# Mutating an antibody Fv against an XRE family regulator

The target is an XRE family transcriptional regulator from Chloroflexota, possibly a single domain of it.

Target sequence: MRARLTERETNDLVFELEERKYGRRFTSMELAQKANVSLDDVNRVENQIPIEDAQVVGRIARALGVRPELLRKIAGCEEMSNDELNQLHACLRQPEGEAAPECAQIGLG

Starting Fv: VH: EVQLVESGGGLVRPGRSLRLSCTVSGFTPNFPPMSWVRQAPGKGLEWISFIRSKSDGGTKEYAASVKGRFTISRDDSKNIAYLQMNSLKTEDTAVYYCTRAMVIRGSDFYYYYMYVWGQGTTVTVSS VL: DIQMTQSPSSLSASVGDRVTITCRTSQDIGYLLAWYQQKPGKAPKLLIFDADSLETGVPSRFSGSGSGTVFTLTISSLQPEDFAAYYCQQAYSFPWTFGQGTRLEIK

Here is the predicted structure of the unmutated complex.
Amino acid sequence: MRARLTERETNDLVFELEERKYGRRFTSMELAQKANVSLDDVNRVENQIPIEDAQVVGRIARALGVRPELLRKIAGCEEMSNDELNQLHACLRQPEGEAAPECAQIGLG
Amino acid sequence: EVQLVESGGGLVRPGRSLRLSCTVSGFTPNFPPMSWVRQAPGKGLEWISFIRSKSDGGTKEYAASVKGRFTISRDDSKNIAYLQMNSLKTEDTAVYYCTRAMVIRGSDFYYYYMYVWGQGTTVTVSS
Amino acid sequence: DIQMTQSPSSLSASVGDRVTITCRTSQDIGYLLAWYQQKPGKAPKLLIFDADSLETGVPSRFSGSGSGTVFTLTISSLQPEDFAAYYCQQAYSFPWTFGQGTRLEIK
Repeated sequence: MRARLTERETNDLVFELEERKYGRRFTSMELAQKANVSLDDVNRVENQIPIEDAQVVGRIARALGVRPELLRKIAGCEEMSNDELNQLHACLRQPEGEAAPECAQIGLG
Repeated sequence: EVQLVESGGGLVRPGRSLRLSCTVSGFTPNFPPMSWVRQAPGKGLEWISFIRSKSDGGTKEYAASVKGRFTISRDDSKNIAYLQMNSLKTEDTAVYYCTRAMVIRGSDFYYYYMYVWGQGTTVTVSS
Repeated sequence: DIQMTQSPSSLSASVGDRVTITCRTSQDIGYLLAWYQQKPGKAPKLLIFDADSLETGVPSRFSGSGSGTVFTLTISSLQPEDFAAYYCQQAYSFPWTFGQGTRLEIK
């Protein structure tokens, strides 16, 4: 079964990615500074507003440690199956750079 | 692109009821937090109601001027927000805008700004 | 309730001028202030949020500053399309409140 993430699921995944990569949760402004994008760009991702600028997507994805394709699913712009979501959560328990090979397949670095 | 379209405005007598609808169209994966703001003829803006997303519990806020008379609600299956306006007064005469709120992560709290606005629907309450 | 007072209430200026509108709040609201533009017969449009952050698509001649109880909106080089009413709004606590508005006329 495939579905788009809820607003809550998007925010929870962003928090988990931040915790995994940086050891803490960010404010929206802190993520914007880390990704070198505007606060409005981060707000759009976190509020599931479609991402049109590929450079913005790429910068936020890099800051979160994911490929751009996975960020689009996390932001609710593309569907994610329940299996994909479960696998992503399992992968996020593994430190960045130590994740199993199947985690890279779904777009996690 | 997300668009908001209000409907349901009109001319009504004092004491009567009217229900406004706000339809969210365009690509919207989930139904966002919504607000109503009104503007009386020749006057400034007055925020009147807010409803959080379903995943945030769907909780509601009201301005004192409408609390107890107006009810905000949402139908996530249709992407429609409603404003049920009971016991209307002449002071309620205004253009009513629905708005989509942007949710922002602060340090210890979430906060909101009215990001997208509809074009408004006019409510006139007079004898 | 947090009271919001804008000054001036109205203002006339020429194309190319620098314009500043001030919003004062009855209590400290941190940086949680937005500015909206409303052209005649149109819905309001968000210009600035978090006191100084521009919404996407807003021209860079618009800027915001301030924190606490005093905030400013500045237009660095006024253009004919900037004829509008401008409103500040605090996002600090419910009920959200707006300033009374500033009407900007182009000479």

The site spans helices and loops, mainly Arg4 to Glu18, Phe26 to Ser28, and Leu39 to Pro50. Binder residues carry a VH or VL label, and unlabeled residues belong to the target. Numbering is sequential along each chain. All structures and binding outcomes here are computed rather than measured.

## Design 1

VH Met102, in CDR-H3, packs against Asn43, Asn47 and Ile49 and is mutated to Thr. Where this mutation is made, predicted affinity drops sharply. No reliable pose emerges to explain the loss, and the starting Fv remains the baseline.

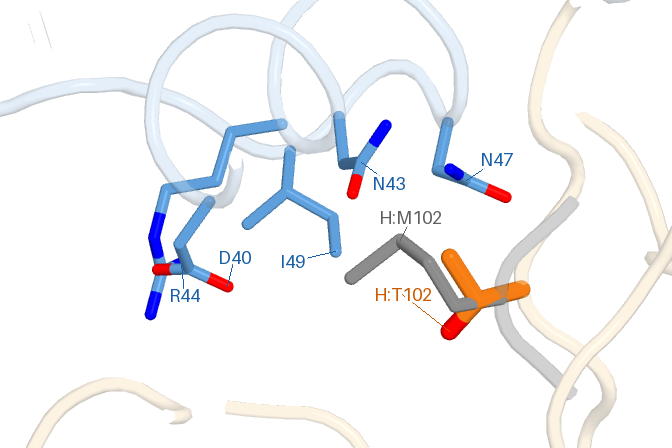
VH Met102 to Thr, with the old side chain gray, the new one orange, and target residues including Asn43, Asn47 and Ile49 blue. Only one of the repeated predictions is pictured each time, with dashes for its possible hydrogen bonds; the text follows the consensus of the predictions, so the two can differ.

## Design 2

VH Tyr110 to Met is paired with VL Thr56 to Leu. The tyrosine grazes Phe15, while the threonine hydrogen-bonds to Asp40 through both backbone and side chain. If tested, the pair should come out far behind the baseline. Its placement is uncertain. Losing the threonine hydroxyl may hurt, but neither mutation is isolated.

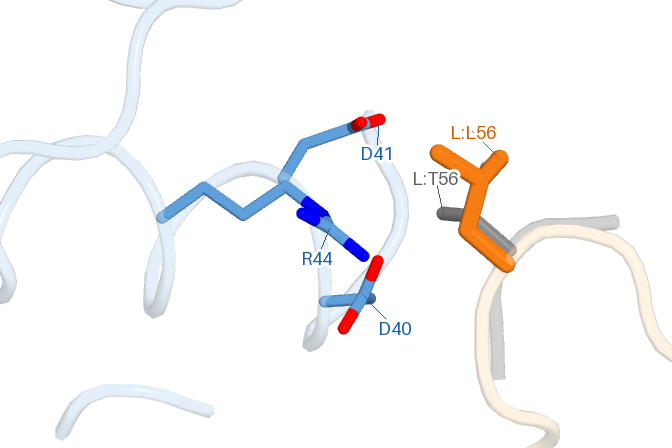
VL Thr56 to Leu, with target Asp40, Asp41 and Arg44.

## Design 3

VH Asp56 to Asn comes with VH Val103 to Met. The CDR-H2 aspartate forms a salt bridge with Arg8, and the CDR-H3 valine's backbone hydrogen-bonds to Asn47. Once both are adopted, the Fv is predicted to bind more tightly, and this becomes the baseline.

The asparagine hydrogen-bonds to Arg8. The new methionine keeps the backbone bond and reaches Glu7, while VH Met102 loses Ile49. The added packing may help, though either mutation could be responsible.

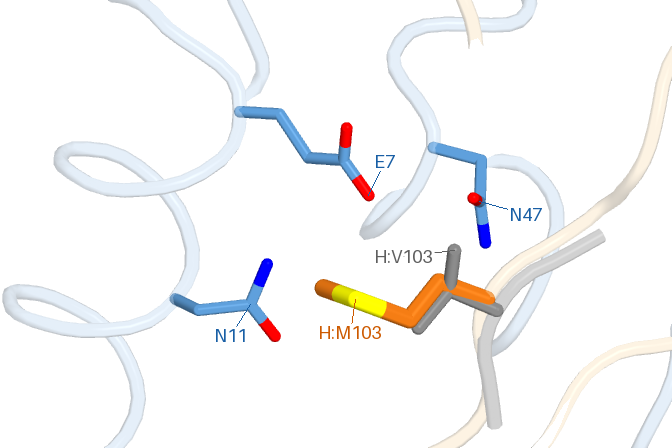
VH Val103 to Met, with target Glu7, Asn11 and Asn47.

## Design 4

The mutations are VH Asn56 to Tyr and VH Arg100 to Leu. The asparagine bonds to Arg8; the CDR-H3 arginine bonds to the Asn47 backbone and rests on Ile49. In silico, the pair should lower affinity, so it is dropped.

The tyrosine lies against Glu7 and Arg8, but the leucine makes no lasting contact. VH Met103 also loses Glu7, and VL Glu55 loses its salt bridge to Arg44. Lost polar interactions plausibly outweigh the new packing.

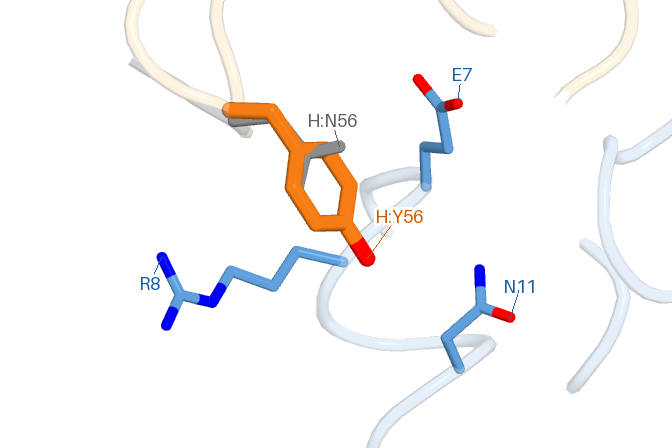
VH Asn56 to Tyr, with target Glu7, Arg8 and Asn11.

## Design 5

VH Ser107, a CDR-H3 residue that only brushes Thr27, becomes Asn. The mutation is expected to leave binding about the same, and the baseline stands. Asparagine touches Thr27 just as lightly, suggesting a peripheral position.

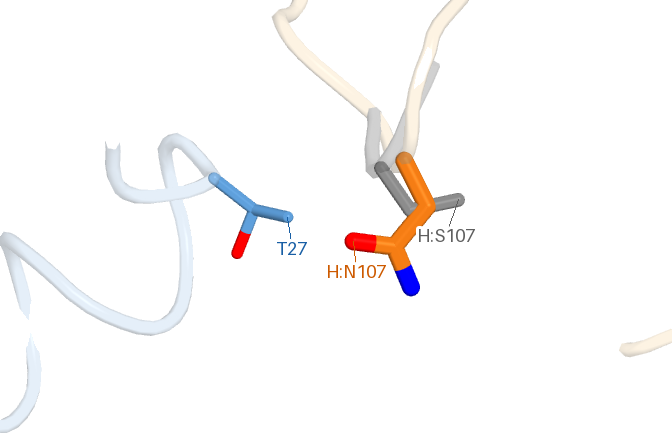
VH Ser107 to Asn, with target Thr27.

## Design 6

VH Met103, which packs against Glu7 and bonds to Asn47 through its backbone, becomes Asn. This variant's predicted engagement with the target fades steeply. The backbone bond survives but the Glu7 packing goes. Since valine and methionine both serve here, the position may prefer a nonpolar side chain.

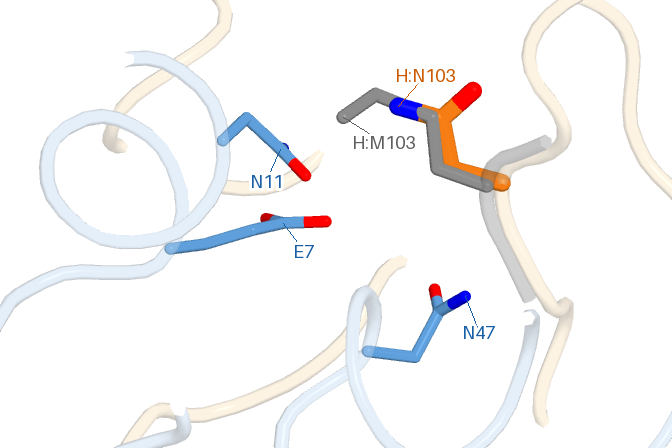
VH Met103 to Asn, with target Glu7, Asn11 and Asn47.

## Design 7

VH Met102 to Thr is tried on the Design 3 baseline, where the methionine touches Asn43 and Asn47. With this mutation, predicted affinity climbs, and it is carried forward.

Threonine keeps both contacts and adds a hydrogen bond to Asn43, while VH Tyr115 gains packing and a hydrogen bond with Asp40. VH Met103 loses Glu7, and VL Glu55 loses both its Arg44 salt bridge and its close approach to the like-charged Asp40. The new bonds may explain the gain. The contrast with Design 1 suggests that the benefit depends on one or both Design 3 mutations.

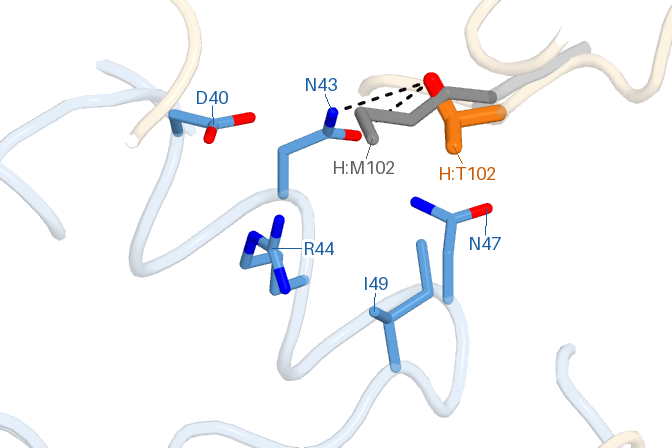
VH Met102 to Thr, with target Asp40, Asn43, Arg44, Asn47 and Ile49.

## Design 8

VH Tyr115 to Asn accompanies VL Leu54 to Pro. The tyrosine hydrogen-bonds to Asp40 and Arg44 and lies against Asp40 and Ile49; the leucine scarcely meets Asp40. If tested, this design should fall far behind the baseline. The model finds no dependable pose. Asparagine may be too short to replace the tyrosine, and proline may distort CDR-L2.

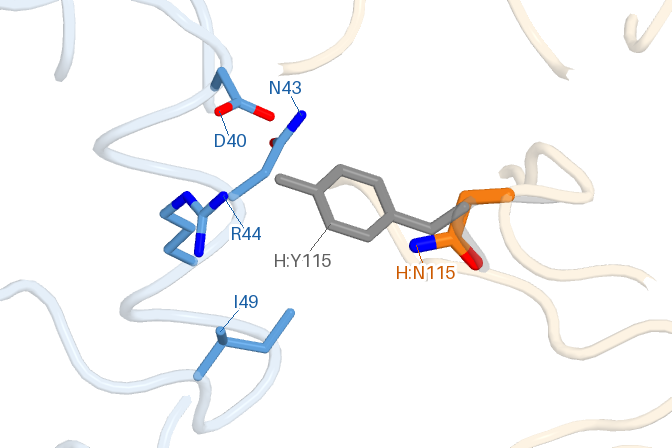
VH Tyr115 to Asn, with target Asp40, Asn43, Arg44 and Ile49.

## Design 9

VH Ser55, whose backbone hydrogen-bonds to Arg8 from CDR-H2, becomes Asn. With that change in place, the Fv is predicted to bind far more loosely, and its pose is unresolved. A backbone bond alone does not explain this; perhaps the loop needs a small residue.

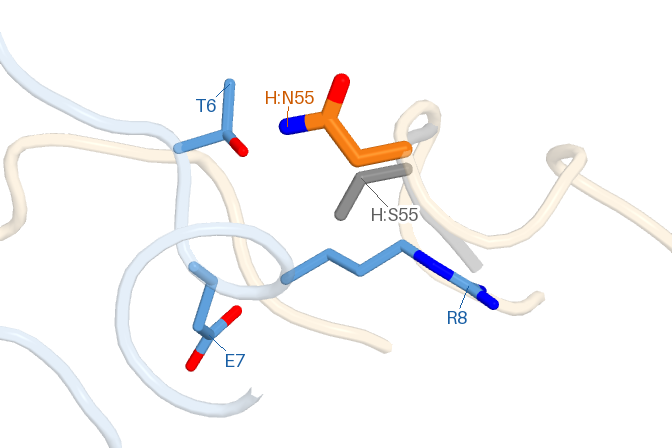
VH Ser55 to Asn, with target Thr6, Glu7 and Arg8.

## Design 10

VH Asn30, in CDR-H1, becomes Ser. The asparagine hydrogen-bonds to the Leu5 backbone and to Gln48, and touches Thr6. In silico, the mutation should lower affinity greatly. No convincing complex forms, possibly because serine is too short to bridge these two target segments.

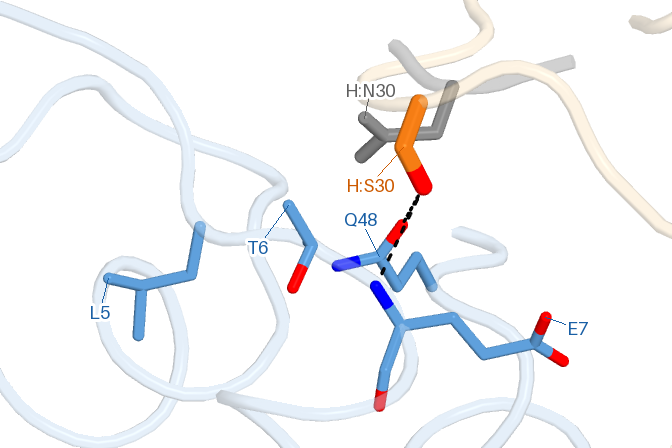
VH Asn30 to Ser, with target Leu5, Thr6, Glu7 and Gln48.

## Design 11

VH Phe27 to Tyr is combined with VL Ser53 to Arg. The phenylalanine nestles against Arg4, Pro50 and Cys77, and the serine against Leu39. The pair is expected to make the Fv bind much worse, and it yields no trustworthy pose. The added hydroxyl or the bulky charged arginine could each disturb packing, but their effects cannot be separated.

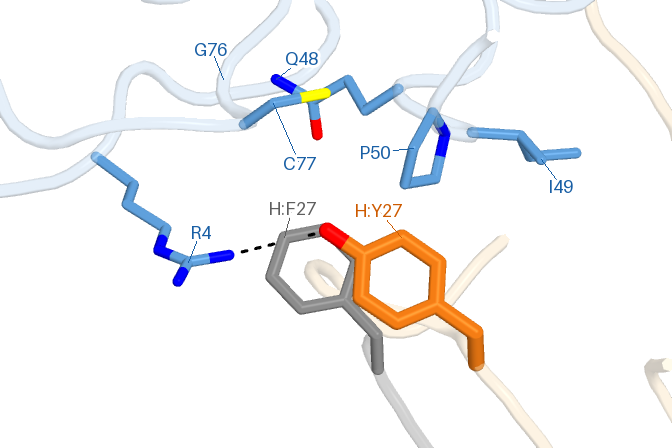
VH Phe27 to Tyr, with target residues including Arg4, Pro50 and Cys77.

## Design 12

VH Ser53, which hydrogen-bonds to Glu7 from CDR-H2, becomes Leu. Modeled engagement fades sharply, leaving Design 7 as the baseline. The pose is uncertain, but leucine cannot donate that bond and may crowd the carboxylate.

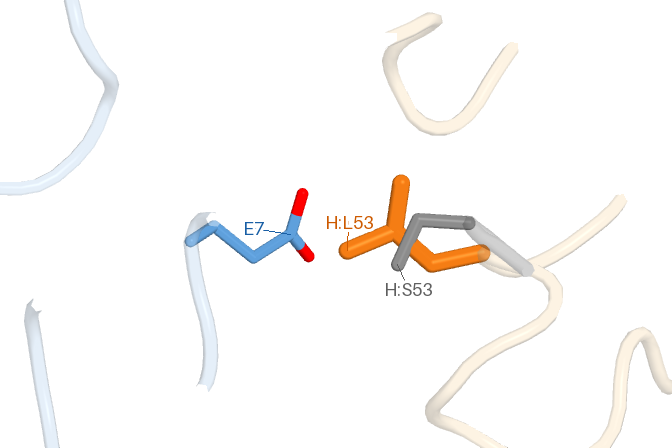
VH Ser53 to Leu, laid onto the baseline pose, with target Glu7.

## Design 13

VL Glu55, in CDR-L2 and by now only skimming Asp40, becomes Lys. Where this mutation is made, predicted affinity rises, giving a new baseline. Lysine also just skims Asp40, so direct contacts do not explain the gain. A positive charge near that aspartate may improve longer-range electrostatics.

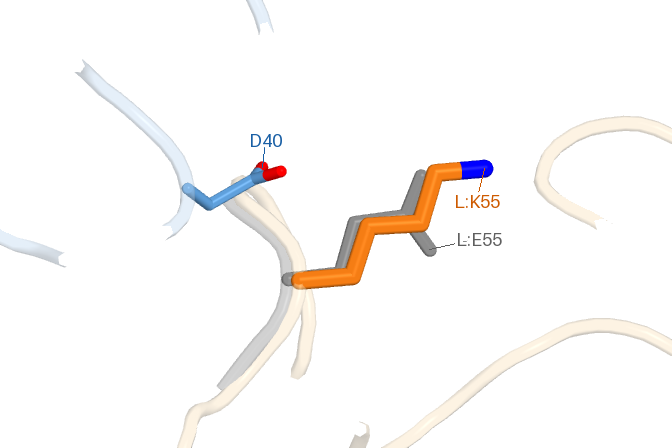
VL Glu55 to Lys, with target Asp40.

## Design 14

VH Asn56 to Asp is paired with VL Ser93 to Arg. The asparagine now hydrogen-bonds to Glu7, while the CDR-L3 serine has no stable contact. If tested, the pair should come out roughly level with the baseline, which is retained. The aspartate regains its Arg8 salt bridge and the new arginine stays unengaged, so one polar contact may simply replace another.

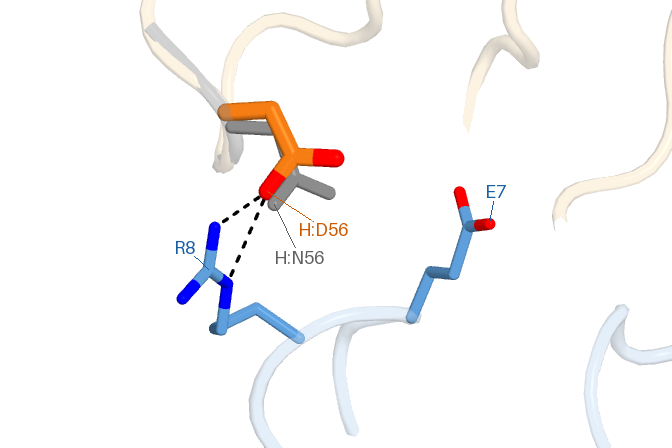
VH Asn56 to Asp, with target Glu7 and Arg8.

## The resulting Fv

Design 13 is the best overall and is predicted to bind far better than the start. It carries VH Asp56 to Asn, VH Met102 to Thr, VH Val103 to Met and VL Glu55 to Lys.

Final Fv: VH: EVQLVESGGGLVRPGRSLRLSCTVSGFTPNFPPMSWVRQAPGKGLEWISFIRSKSNGGTKEYAASVKGRFTISRDDSKNIAYLQMNSLKTEDTAVYYCTRATMIRGSDFYYYYMYVWGQGTTVTVSS VL: DIQMTQSPSSLSASVGDRVTITCRTSQDIGYLLAWYQQKPGKAPKLLIFDADSLKTGVPSRFSGSGSGTVFTLTISSLQPEDFAAYYCQQAYSFPWTFGQGTRLEIK

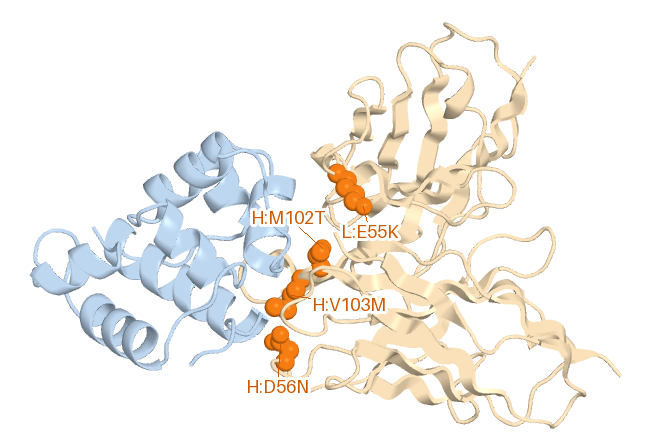
The final complex, with the target pale blue, the binder pale orange and the mutated side chains as orange spheres.

## What this target wants

The predictions favor a CDR-H3 that hydrogen-bonds along the target's Asp40 to Asn47 helix, using VH Arg100, VH Tyr115 and, in the final background, VH Thr102. Beside them, nonpolar VH Met103 fares much better than asparagine. VH Arg105, never mutated, forms salt bridges with Glu18 and Glu46.

In CDR-H1, the models favor keeping the ring of VH Phe27 and the bridging amide of VH Asn30. In CDR-H2, they favor small VH Ser53 and VH Ser55, while VH position 56 appears to accept Asn or Asp. Near Asp40, they favor the hydroxyl of VL Thr56 and lysine over glutamate at VL position 55.

The changes to avoid are enlarging those CDR-H2 serines and stripping hydrogen-bonding groups from the interface, although the evidence for VH Phe27, VH Arg100, VH Tyr115 and VL Thr56 comes only from paired mutations.